# Nanobody design against a SiaC family regulatory phosphoprotein

Target, from Reichenbachiella sp. (possibly a single domain of the protein): MKINSDTNLYYLNPTGSTPSIRIDSKLGVLEISGVSAPDDPLSFYGHLYTLLSKFEEEELQVIDVKIALKKIIDSQSYLFILIKRLISFSKAGKQINISWYYEKNAEEILLTGKDISQQYNYPFQFKEVFKINYELLKAG

Starting nanobody (numbered sequentially, not by an antibody scheme): QVQLVESGGGLVRTGGSLRLSCAASGSTLSNLIIKWYRQAPGLQREWIATILNPRYKVYASSVEGRFTGSRENEETVYLYLNNLEPEDTAVYYCEVFSLRTMEDYWGQGTQVTVSS

All structures and binding effects described here were computed, not measured.

## 1. L99M

With L99M in CDR3, predicted association with the target was favored over the starting design. Leu99 had packed against the target's Leu42 and Tyr49. Methionine kept both and also reached Tyr45, Gly46, Tyr78 and Ile81, suggesting that its longer, flexible side chain filled this hydrophobic patch more fully. The variant became the current lead.

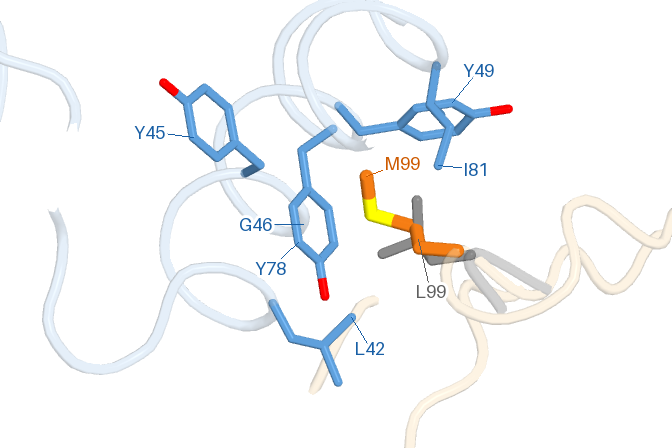
L99M beside target Leu42, Tyr45, Gly46, Tyr49, Tyr78 and Ile81, with the old side chain gray, the new one orange and target residues blue. Each close-up shows one of several predicted models, with close polar atoms joined by dashes; the text counts only contacts that most of the models share.

## 2. Y56F, Y59F, F97D

Y56F and Y59F in CDR2, with F97D in CDR3, were flagged for a large predicted affinity loss. The CDR2 mutations preserved packing on the target's His47 and a backbone hydrogen bond to its Lys54. Phe97 had packed on target Tyr49 and Ile81, whereas aspartate hydrogen-bonded and packed with Tyr49 alone. The binder's Met99 also lost Tyr45, Tyr78 and Ile81. A charge beside the hydrophobic patch was a plausible cause, though not isolated. The current lead stayed.

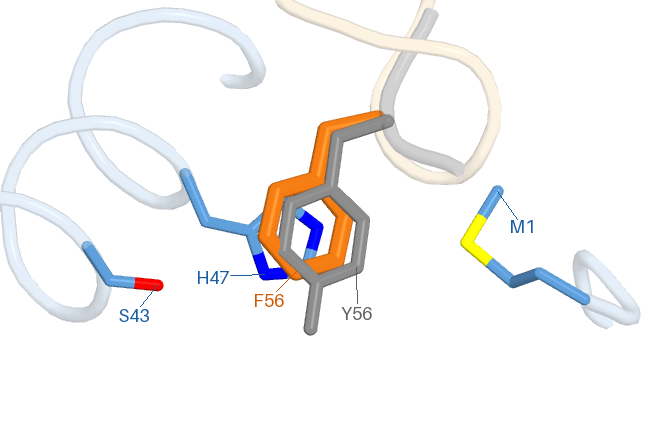
Y56F with target Met1, Ser43 and His47.

## 3. I33M, K35V

The predicted verdict on I33M with K35V, both in CDR1, was a severely impaired binder. Met33 kept isoleucine's contact with target Tyr49 and added Arg85. Val35 only grazed Arg85, removing the like-charge pairing that lysine had made. However, the binder shifted, and its Phe97 lost Tyr49 while Met99 lost Tyr45 and Tyr78. Disturbed packing may have outweighed any electrostatic relief, and neither mutation was kept.

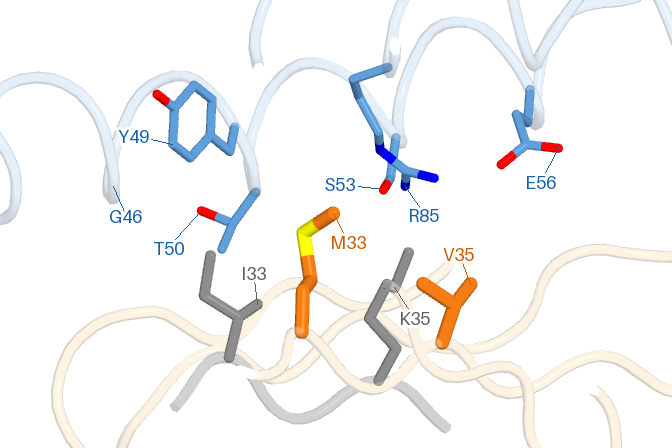
I33M and K35V with target Tyr49, Arg85 and nearby residues.

## 4. I33F, Y59R, M102R

Benchmarked against the current lead, the variant with I33F (CDR1), Y59R (CDR2) and M102R (CDR3) ranked far lower for predicted binding. It could not be placed reliably on the target, so its contacts were unknown. Phenylalanine may have been too bulky where Ile33 had met target Tyr49. Arginines may have been repelled by target Lys54 and Lys84, previously contacted by Tyr59 and Met102. All three were dropped.

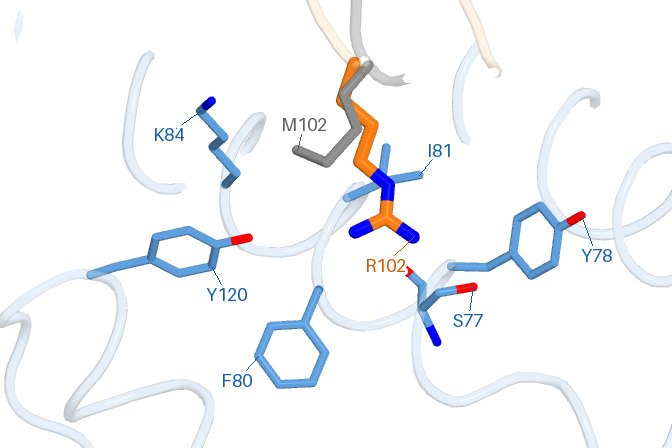
M102R, overlaid on the earlier design's pose, with target Ile81, Lys84 and nearby residues.

## 5. I33E

Predicted engagement of the target waned sharply with I33E in CDR1. No dependable binding arrangement emerged. Ile33 had rested against target Tyr49, and a charged carboxylate was probably a poor substitute for that nonpolar contact. The current lead was retained.

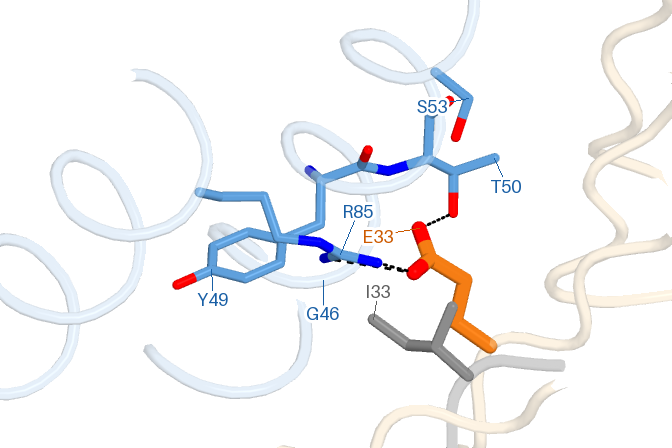
I33E with target Gly46, Tyr49, Thr50, Ser53 and Arg85.

## 6. I33N

For the binder carrying I33N, predicted association was strongly disfavored relative to the current lead. Its position on the target was again uncertain. Asparagine is neutral and close to isoleucine in size, so charge alone could not explain this site's sensitivity. Packing on target Tyr49 seemed to need a nonpolar side chain, and Ile33 stayed.

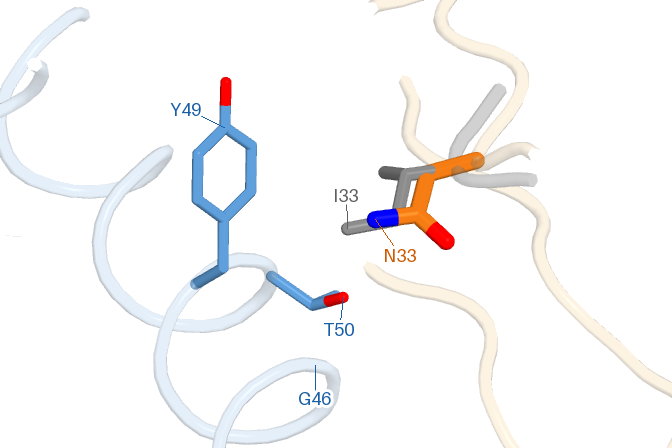
I33N, overlaid on the earlier design's pose, with target Gly46, Tyr49 and Thr50.

## 7. D104E

D104E in CDR3 was flagged as probably neutral for predicted affinity. Neither side chain touched the target consistently, and the mutation lengthened the residue without changing its charge. It was not adopted.

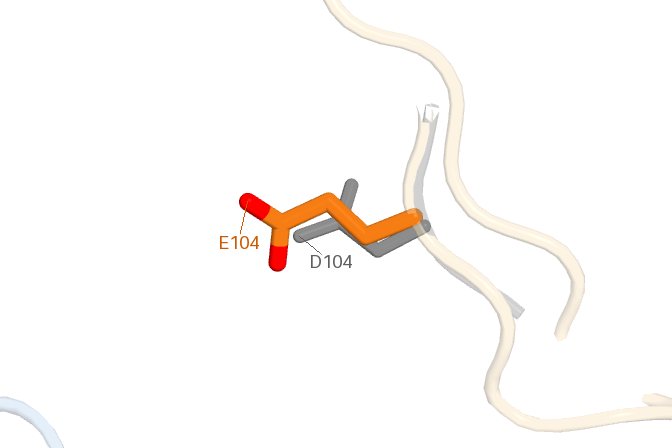
D104E, with no target residue close enough to draw.

## 8. F97N

For F97N in CDR3, the predicted verdict was an impaired binder. Asparagine hydrogen-bonded to target Tyr49 but gave up phenylalanine's packing on Tyr49 and Ile81. The binder's Val58 picked up target Leu51 and Lys54, without rescuing the result. As with aspartate in step 2, a polar bond apparently could not replace the ring's hydrophobic surface. Phe97 was retained.

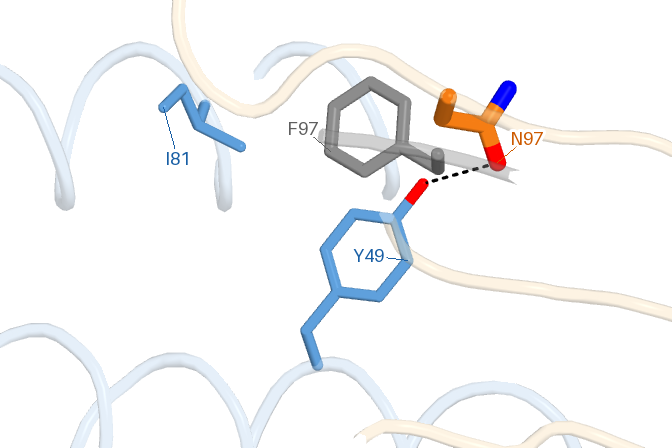
F97N with target Tyr49 and Ile81.

## 9. M102E, E103D

Against the current lead, the CDR3 pair M102E and E103D ranked higher for predicted binding. Met102 had packed on target Ile81 and Lys84. Glutamate still met Ile81 and formed a salt bridge with Lys84, a combination suited to its short aliphatic stem and charged tip. Position 103 made no lasting contact before or after, so the salt bridge was the likelier explanation, although untested alone. Both mutations entered the current lead.

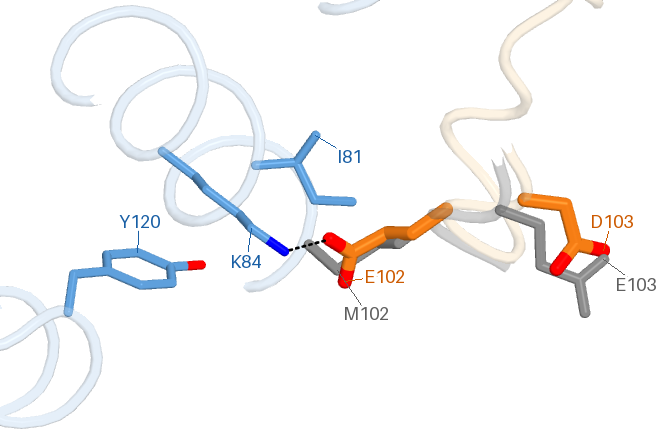
M102E and E103D with target Ile81, Lys84 and Tyr120.

## 10. T50Y

With T50Y in CDR2, predicted engagement of the target weakened. The binder's Thr50 had packed on the target's own Thr50 and hydrogen-bonded to its Ser53. Tyrosine kept the packing but traded Ser53 for packing and a hydrogen bond with target Arg85. The binder's framework Tyr37 lost its hold on target Glu56, while its Glu64 gained a salt bridge to target Lys54. The large ring seemed to rearrange the interface at a net cost, and the mutation was dropped.

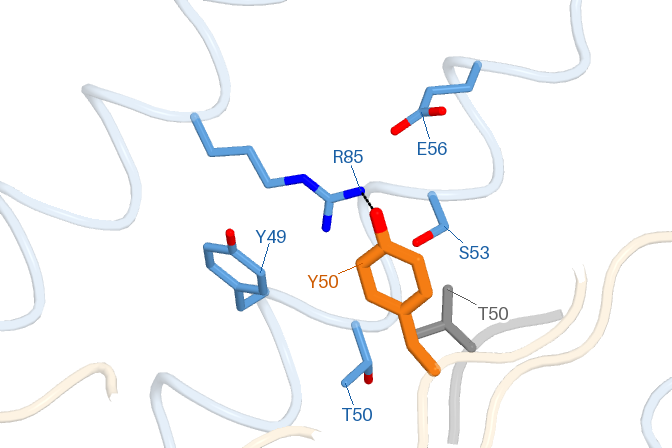
T50Y with target Tyr49, Thr50, Ser53, Glu56 and Arg85.

## 11. Y56G, V58I, E102Y

With Y56G and V58I in CDR2 and E102Y in CDR3, predicted association was heavily disfavored relative to the current lead. Glycine lost the packing on target His47 and scarcely reached Thr50. Position 58 moved from target Thr50 to Ile3, Leu51 and Lys54. Tyr102 kept target Ile81 but had no salt bridge to Lys84. The missing His47 contact and charge pair could both have mattered, and the current lead stood.

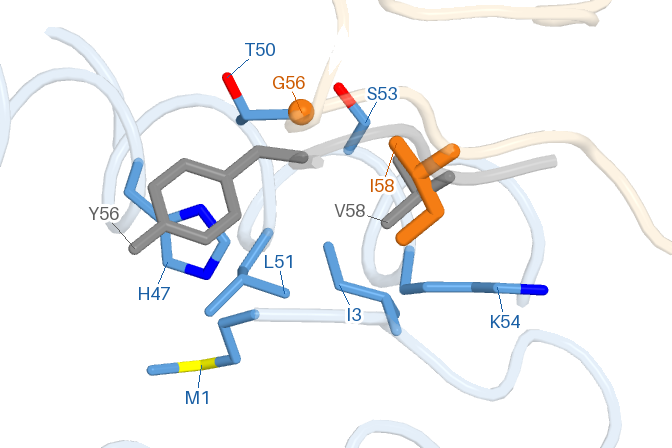
V58I and Y56G with target Ile3, His47, Thr50, Leu51, Lys54 and nearby residues.

## 12. L52K, Y56F, F97T

L52K and Y56F in CDR2, with F97T in CDR3, were flagged for a steep drop in predicted affinity. No trustworthy complex was obtained. Lysine brought a charge where Leu52 had packed on target Gly46 and His47, and threonine removed the ring that had met Tyr49 and Ile81. Either seemed more disruptive than removing Tyr56's hydroxyl, but the effects could not be separated. None was carried forward.

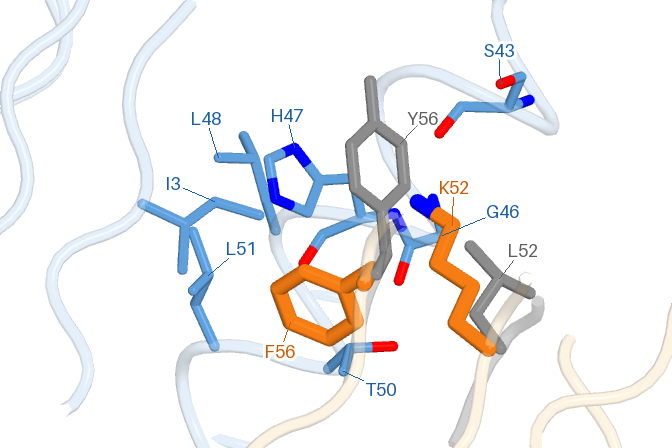
L52K and Y56F, overlaid on the earlier design's pose, with target Gly46, His47 and nearby residues.

## 13. L32Y, R55E, Y56I

The predicted verdict on L32Y in CDR1, with R55E and Y56I in CDR2, was an improved binder. Ile56 kept tyrosine's contact with target His47 and added Thr50. The binder's Leu52 also reached that threonine, and its Lys35 gained a hydrogen bond to target Tyr49. Arg55 had only brushed target Met1, and neither Glu55 nor either residue at 32 made a stable contact. Closer CDR2 packing may have helped, though no single mutation could be credited. All three joined the current lead.

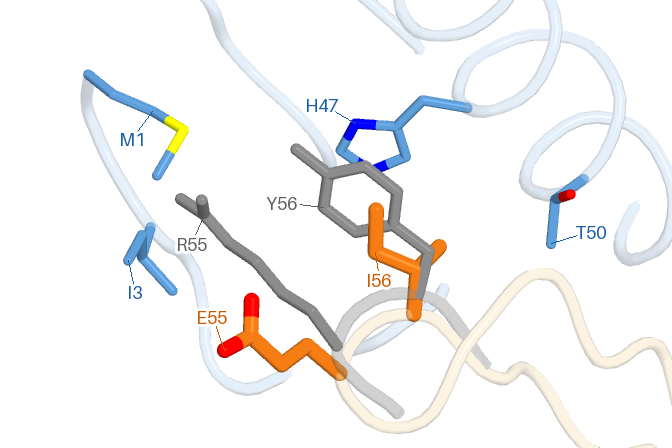
Y56I and R55E with target Met1, Ile3, His47 and Thr50.

## 14. Y59E

The CDR2 variant Y59E ranked about level with the current lead for predicted binding. Position 59 hydrogen-bonded to target Lys54 through the backbone both before and after, which probably explained the tolerance. New contacts from binder Lys35 to target Tyr49 and from binder Ser61 to target Lys54 brought no clear benefit. Tyr59 was kept.

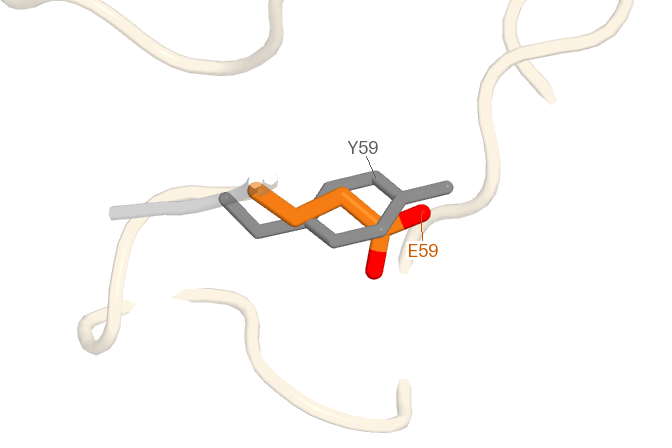
Y59E, with no target residue near enough to show.

## 15. I34V, P54N

With I34V in CDR1 and P54N in CDR2, predicted engagement persisted essentially unchanged. Neither position contacted the target steadily in either form. The binder's Val58 gained target Leu51, while its Lys35 lost the hydrogen bond to target Tyr49. These changes were perhaps minor or offsetting, and the current lead remained.

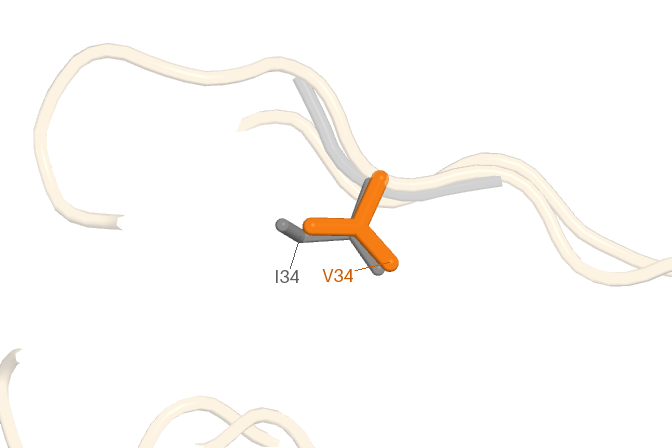
I34V, with no target residue within drawing range.

## Final design

The best design came from step 13 and carried L32Y, R55E, Y56I, L99M, M102E and E103D. Its predicted binding was far better than the start's, and its interface was modelled with confidence.

Final sequence: QVQLVESGGGLVRTGGSLRLSCAASGSTLSNYIIKWYRQAPGLQREWIATILNPEIKVYASSVEGRFTGSRENEETVYLYLNNLEPEDTAVYYCEVFSMRTEDDYWGQGTQVTVSS

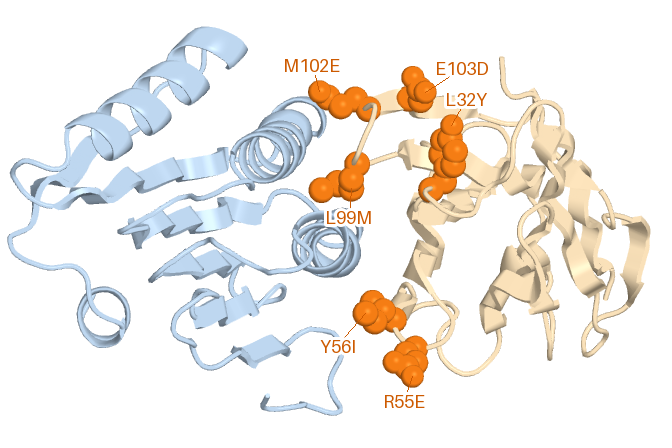
The final complex, with the target pale blue, the binder pale orange and side chains that differ from the start as orange spheres.

## What the predictions favored

The predictions favored nonpolar packing around the target's helical Tyr49 and Ile81. On the binder, that meant isoleucine at 33, phenylalanine at 97 and a long, flexible methionine at 99. Glutamate at 102 appeared to suit the adjacent target Lys84. In CDR2, the best design covered target Gly46, His47 and Thr50 with aliphatic Leu52, Ile56 and Val58, while its small Thr50 hydrogen-bonded to target Ser53.

The binder's Tyr37, Trp47 and Ser61 held the target's Ser53 to Glu57 stretch, though they were never varied. Its Lys35 hydrogen-bonded to target Tyr49 despite lying near Arg85. Mutations at binder positions 34, 54 and 104, and glutamate at 59, made little predicted difference.

The predictions most clearly disfavored polar residues at binder positions 33 and 97 and a bulky ring at 50. Larger residues at 33, valine at 35, lysine at 52, glycine at 56, and arginine or tyrosine at 102 also warranted caution, but appeared only alongside other mutations.